# Substitutions in an antibody Fv against a DUF2470 domain-containing protein

The target is a DUF2470 domain-containing protein from an Actinomycetes bacterium.

Target sequence: MSFDPEIVAGVCGYMNSNQAENNVFMVQWLGERREATSATMIGFDETGVDFSARVGDEETVVRLPWTHEISTRDEVREQLFVLLDRAMQVYEP

Starting Fv, with VH and VL each numbered sequentially: VH: EVQLVESGGGLVQPGGSLRLSCAASGLTIEYDDMRWVRQAPGKGLEWVSLIKYSGRTNYADSVKGRFIISRHNSKNILYLQMNSLRAEDTAVYFCARDEFDKGLDVWGQGTAVTVSA VL: DIQLTQSPSFLSASVGDRVTITCRASQGINNLLAWYQQKPGRAPKLLIYAASILQSGVPSRFSGSGSGTVFTLTISSLQPEDFATYYCQQLYSFPFTFGQGTKLEIK

Predicted starting complex, target first:
Amino acid sequence: MSFDPEIVAGVCGYMNSNQAENNVFMVQWLGERREATSATMIGFDETGVDFSARVGDEETVVRLPWTHEISTRDEVREQLFVLLDRAMQVYEP
Amino acid sequence: EVQLVESGGGLVQPGGSLRLSCAASGLTIEYDDMRWVRQAPGKGLEWVSLIKYSGRTNYADSVKGRFIISRHNSKNILYLQMNSLRAEDTAVYFCARDEFDKGLDVWGQGTAVTVSA
Amino acid sequence: DIQLTQSPSFLSASVGDRVTITCRASQGINNLLAWYQQKPGRAPKLLIYAASILQSGVPSRFSGSGSGTVFTLTISSLQPEDFATYYCQQLYSFPFTFGQGTKLEIK
Repeated sequence: MSFDPEIVAGVCGYMNSNQAENNVFMVQWLGERREATSATMIGFDETGVDFSARVGDEETVVRLPWTHEISTRDEVREQLFVLLDRAMQVYEP
Repeated sequence: EVQLVESGGGLVQPGGSLRLSCAASGLTIEYDDMRWVRQAPGKGLEWVSLIKYSGRTNYADSVKGRFIISRHNSKNILYLQMNSLRAEDTAVYFCARDEFDKGLDVWGQGTAVTVSA
Repeated sequence: DIQLTQSPSFLSASVGDRVTITCRASQGINNLLAWYQQKPGRAPKLLIYAASILQSGVPSRFSGSGSGTVFTLTISSLQPEDFATYYCQQLYSFPFTFGQGTKLEIK
């Protein structure tokens, strides 16, 4: 089952407006797009989140999976923190 | 079951200091974005300060350089150190949890601060 | 900073009335708007987030709509416990400012 579109729009909107650096960070280090300069969260479902990442003049879709199937908005928030923590673990400045 | 309880308010002279505390239960302050919001008597809501999950902090221009938000993770307490207090800082101070696009979904009951000569 | 202007600032209504409160933003904020209810001497309570999503435990007579710059909160049939002050808050850009409030009084 997919999430309510309004929930998807709200979370994506918040992440894009207020967490853009974290979007890029996740895409760079978990999505193996180290050269990405921006990343827009375009949606999520019960198994993962999708970003549109800008690499040079091109946009590419990057999918990052959740650790398990989820169904609630609260779980989406939890999984985004899991992704950020994982990105920090692999981050090499 | 989630609860926030503020304390530490009181009467203070201009130029004085107070430290507000916000004790949390049912949530872990270390893992949440947290905020202070104030309300002057008969007035609307005004954001004051925030501390993000990462530890990064931000302040309203009116309090920047005078107020310091912090937390004690093992005690699960959020703090607001208020220095160089002015009459315009007179307000009820609320702590609240910042929940992404939901905004502030959990609020404390508030603690009153009065700054008068 | 993004300014939020609520209208009306004061509203007098009777139990059973349909009430509409408007929040206007000084620039586009997508759907990143929350509504709060505050009773005297009490902390605010979240009613609606993302412009239209009802917070858990909030009665269905409350609804929200709008996007971009104009948003509305509607109470379809006013109850005695709904007399309070209502605030909007934008979550689009820091600092996350509040509207000035709308006080809803019993007629």

All structures and binding effects described here are predicted by computation, not measured in the laboratory.

## VL F96→Y

VL F96, in CDR-L3, rests against target Y14 and N18. With tyrosine here, the modelled interface deteriorates sharply, and no reliable binding pose emerges. The added hydroxyl may lack room or a partner where it points. The starting Fv remains the working design.

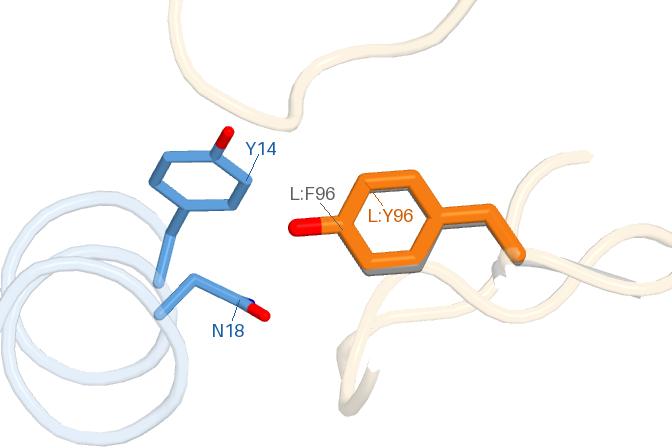
VL F96→Y overlaid on the earlier design's pose near target Y14 and N18, with the old side chain gray, the new one orange and target residues blue. Here and below, any dashes link polar atoms that lie close in one sampled model; the discussion ignores those that don't recur across predictions.

## VH Y31→W

VH Y31, in CDR-H1, only grazes target R77 and F81. Tryptophan causes a large deterioration in the modelled interface and is discarded. The mutant cannot be placed with confidence, perhaps because the broad, rigid indole does not fit here.

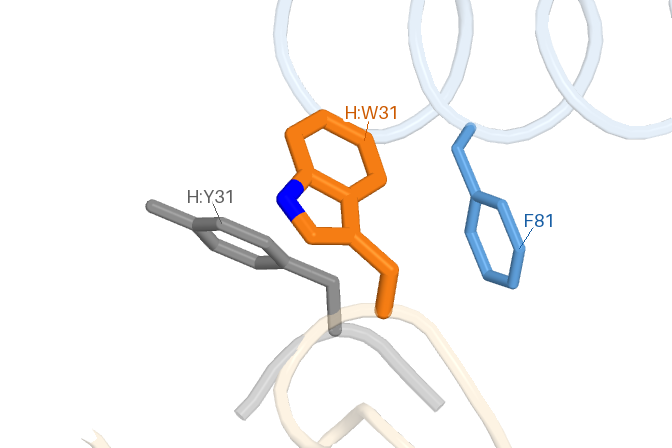
VH Y31→W overlaid on the earlier design's pose, beside target F81.

## VH F100→L

VH F100, in CDR-H3, lies against target Y14, M15, R77 and F81. The modelled interface improves with leucine, and this mutant becomes the working design. Leucine retains only the contacts with target Y14 and R77, while VL Y49 now meets target R73. A smaller hydrophobic side chain may let the surrounding Fv settle more closely.

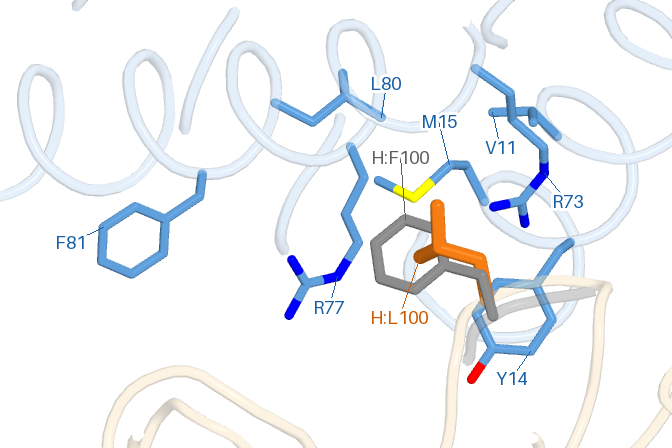
VH F100→L among target V11, Y14, M15, R73, R77, L80 and F81.

## VH Y31→S and VH D98→V

In the working design, VH Y31 leans on target F81, and VH D98, in CDR-H3, brushes target Y14. Together these substitutions make the modelled interface deteriorate, so neither is kept.

Serine scarcely reaches target R77 and F81, whereas valine packs against target Y14. VH gains further contacts, including a hydrogen bond from VH D33 to target Y14, but VL loses contacts with target E6, G10 and R73. The Fv may have tilted toward VH at the expense of VL.

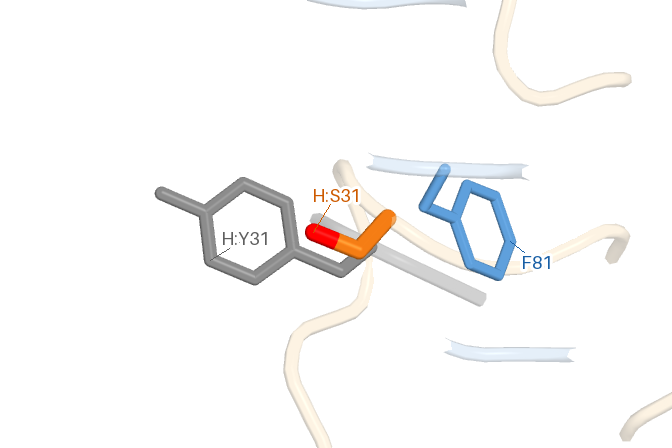
VH Y31→S beside target F81.

## VH Y31→K and VH E99→D

VH Y31 contacts target F81. VH E99, in CDR-H3, forms salt bridges with target R73 and R77, packs against the latter and makes a backbone hydrogen bond to the former. The pair improves the modelled interface, and both substitutions enter the working design.

Lysine still touches target F81, and aspartate preserves the glutamate's interactions, although it sits near the like-charged target D74. These contacts do not explain the gain, and this mutant alone cannot assign it to either change.

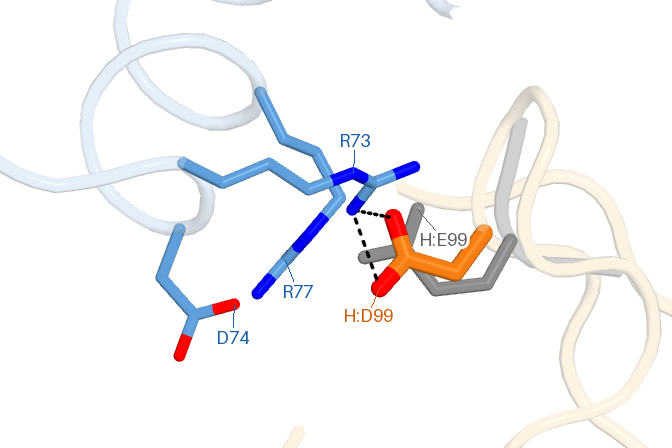
VH E99→D with target R73, D74 and R77.

## VH K102→P and VL F94→S

VH K102, in CDR-H3, lies along target R73 despite their shared positive charge, and VL F94, in CDR-L3, skims target N18. The modelled interface deteriorates severely, leaving no dependable pose, and both substitutions are dropped. Proline could distort CDR-H3, or losing the aromatic ring could unsettle CDR-L3.

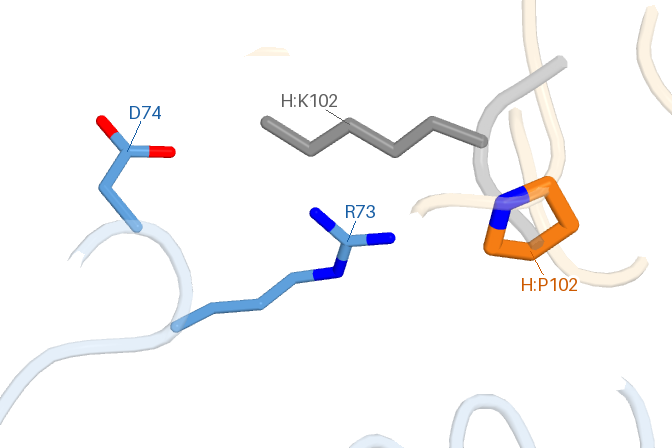
VH K102→P overlaid on the earlier design's pose, near target R73 and D74.

## VH Y53→V and VL I53→P

VH Y53, in CDR-H2, covers target F81 and L84, while VL I53, in CDR-L2, contacts target E6 and I7. In this mutant the modelled interface deteriorates, and the working design stands.

Valine makes only glancing contact with target F81, as does proline with target E6. Both replacements probably give up useful packing, which a new contact between VH D101 and target Y14 does not offset.

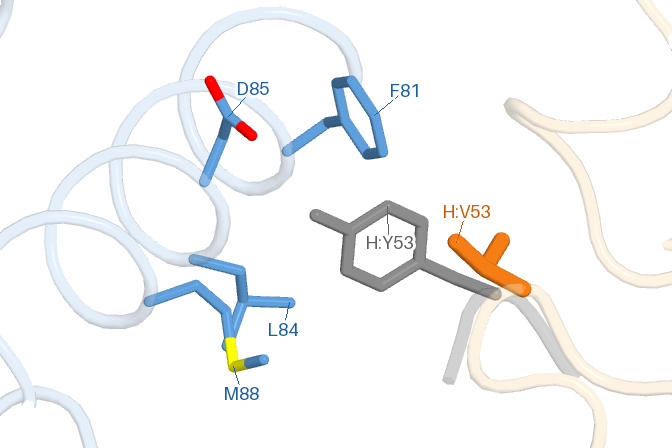
VH Y53→V with target F81, L84, D85 and M88.

## VH D99→E

VH D99 bridges target R73 and R77, close to target D74. Restoring glutamate makes the modelled interface deteriorate, so aspartate stays.

Glutamate keeps both salt bridges and avoids target D74, and VH R56 gains a salt bridge with target E21, so the contacts do not account for the loss. The shorter acid may hold the arginines with less conformational freedom. This reversal suggests that aspartate contributed to the earlier gain alongside VH K31.

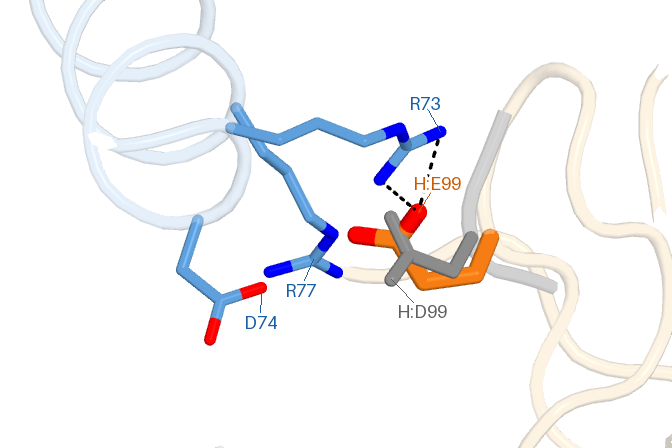
VH D99→E with target R73, D74 and R77.

## VH D33→S and VH D101→S

VH D33, in CDR-H1, lightly touches target Y14 and Q19. VH D101, in CDR-H3, sits against target G10 and V11 and forms a salt bridge with target R73. A large deterioration of the modelled interface follows, and the serines are not retained. No convincing pose is found. The missing salt bridge is a plausible cause, but either substitution could be responsible.

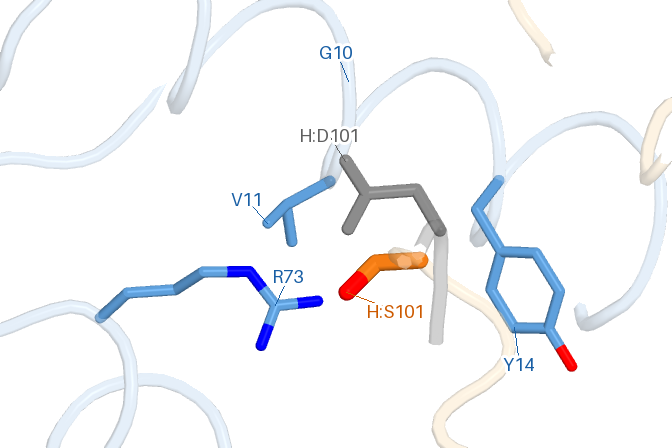
VH D101→S overlaid on the earlier design's pose, near target G10, V11, Y14 and R73.

## VL F96→W

VL F96 still rests on target Y14 and N18. Tryptophan improves the modelled interface and joins the working design.

It keeps both contacts and adds a hydrogen bond to target N18, while VH D101 gains contact with target Y14. The indole probably succeeds by combining an aromatic face with a well-placed donor. Tyrosine also offers both but fares badly in the starting Fv, suggesting that the donor's position matters.

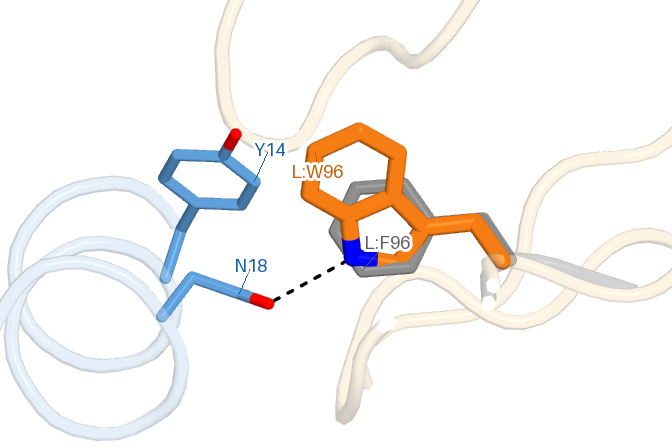
VL F96→W with target Y14 and N18.

## VH D99→E and VL W96→Q

VH D99 pairs with target R73 and R77, and VL W96 packs against target Y14 and N18, hydrogen-bonding to the latter. The modelled interface deteriorates when both are replaced, and the mutant is set aside.

Glutamate maintains the salt bridges. Glutamine keeps the hydrogen bond but loses the packing. That loss may matter, although glutamate is already unfavorable on its own and could explain the result.

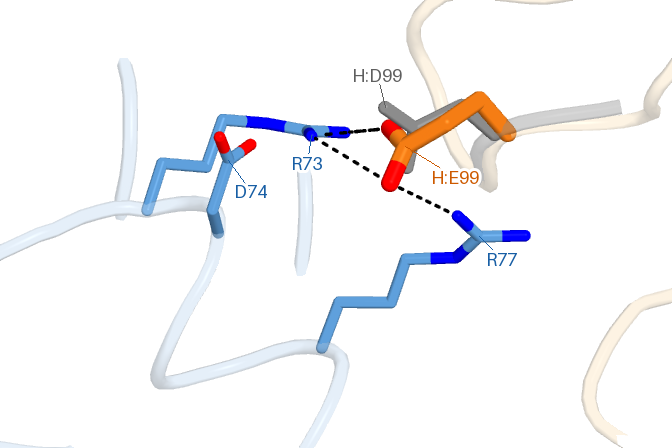
VH D99→E beside target R73, D74 and R77.

## VH R97→L

VH R97, at the base of CDR-H3, lies near the similarly charged target R77. Leucine leaves the modelled interface essentially unchanged, and arginine is retained. The new side chain makes no persistent target contact. Any repulsion it relieves is apparently minor, or balanced by a loss elsewhere.

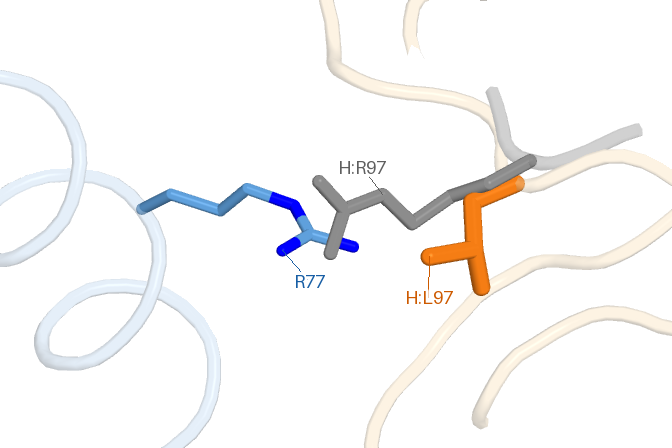
VH R97→L near target R77.

## VL L32→F

VL L32, in CDR-L1, fits against target G13 and Y14. With phenylalanine the modelled interface deteriorates greatly, so leucine remains. The mutant has no trustworthy pose. Because glycine lets the binder come close to the target helix, there may be no space for a rigid ring.

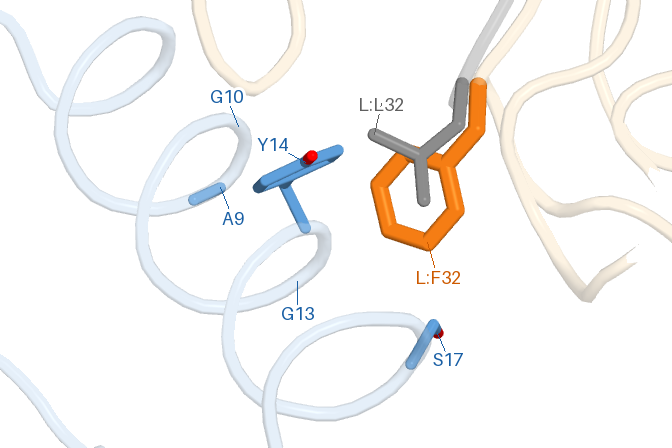
VL L32→F with target A9, G10, G13, Y14 and S17.

## VH K31→Y

VH K31 now makes only marginal contact with target F81. Returning to tyrosine has no appreciable effect on the modelled interface, and the working design keeps lysine. Tyrosine touches target F81 just as lightly. This supports VH D99 as the main source of the gain when the two were introduced together.

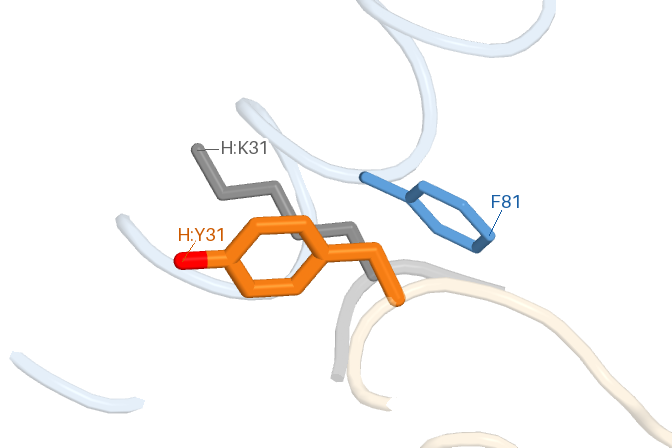
VH K31→Y beside target F81.

## VH D101→N

VH D101 contacts target G10, V11 and Y14 and forms its salt bridge with target R73. The modelled interface deteriorates drastically with asparagine, which is not carried forward. No credible pose remains. Asparagine is nearly the same size but neutral, so the negative charge is probably essential, consistent with the earlier double serine mutant.

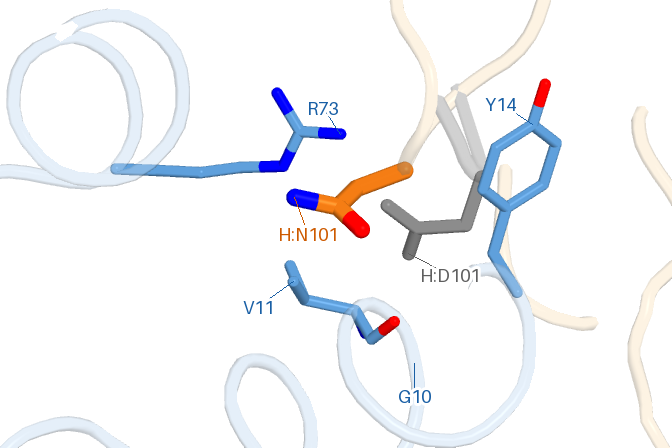
VH D101→N overlaid on the earlier design's pose, near target G10, V11, Y14 and R73.

## VL Y49→L

VL Y49, a framework residue, just reaches target R73. Leucine brings a large deterioration in the modelled interface, and tyrosine stays. The mutant's placement is uncertain. So light a contact hardly explains the effect, though the ring may also support the neighboring loops.

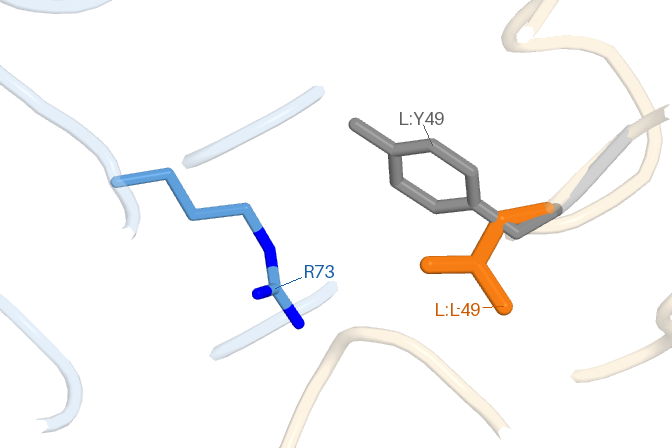
VL Y49→L overlaid on the earlier design's pose, near target R73.

## VH L104→P

VH L104, late in CDR-H3, has no lasting contact with the target. Proline improves the modelled interface greatly and is adopted into the working design.

Proline also stays clear of the target. Elsewhere, VH D33 gains a hydrogen bond to target Q19, and VH K52 packs against that residue and hydrogen-bonds to the backbone of target N18. VL Y92 loses its contacts with target S17 and N18. The effect is presumably indirect: proline may constrain CDR-H3 or shift how VH and VL sit together.

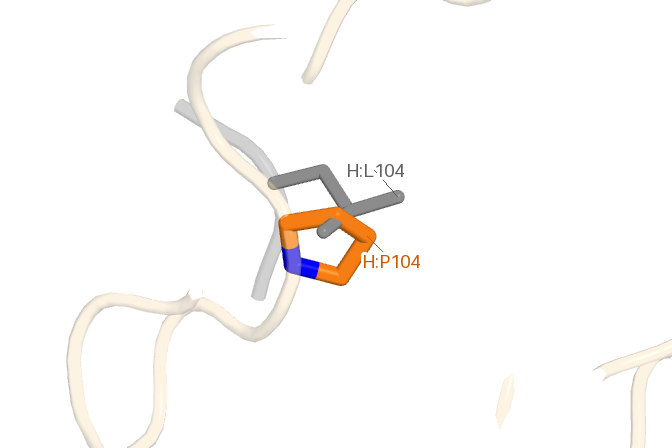
VH L104→P, with no target residue close enough to be drawn.

## The resulting design

The best design carries VH Y31→K, VH E99→D, VH F100→L, VH L104→P and VL F96→W. Its modelled interface is greatly improved over the start and is predicted with confidence.

Final Fv: VH: EVQLVESGGGLVQPGGSLRLSCAASGLTIEKDDMRWVRQAPGKGLEWVSLIKYSGRTNYADSVKGRFIISRHNSKNILYLQMNSLRAEDTAVYFCARDDLDKGPDVWGQGTAVTVSA VL: DIQLTQSPSFLSASVGDRVTITCRASQGINNLLAWYQQKPGRAPKLLIYAASILQSGVPSRFSGSGSGTVFTLTISSLQPEDFATYYCQQLYSFPWTFGQGTKLEIK

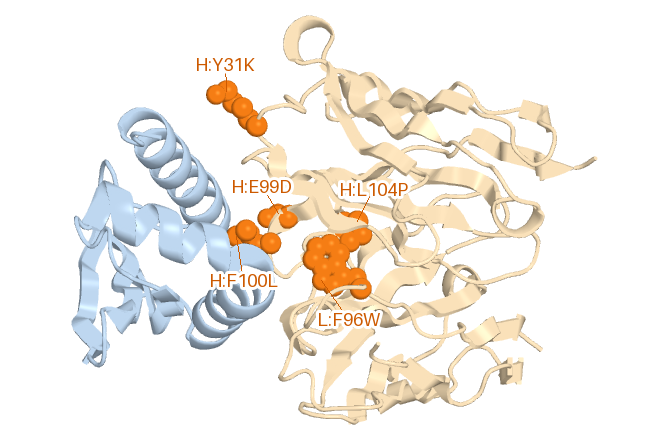
The whole final complex, with the target pale blue, the binder pale orange and side chains that differ from the start as orange spheres.

## What the target wants from a binder

The predictions favor acidic side chains facing target R73 and R77. Aspartate is preferred to glutamate at VH 99, VH D101 appears to need its charge, and VH D32 adds a salt bridge to target R77.

Around target Y14, they favor closely fitted hydrophobic groups: leucine at VH 100 and VL 32, and tryptophan at VL 96, which also hydrogen-bonds to target N18. On the flanks, VH Y53 covers target F81, L84 and M88, VL I53 meets target E6 and I7, and VH K52 and VH R56 pair with target E21. Behind the interface, proline is favored at VH 104.

The predictions argue against phenylalanine at VL 32, tyrosine at VL 96, tryptophan at VH 31, leucine at VL 49 and a neutral residue at VH 101. Shrinking VH Y53 and VL I53 together is also unfavorable, as is combining VH K102→P with VL F94→S. Removing the like charge at VH 97 offers no predicted benefit.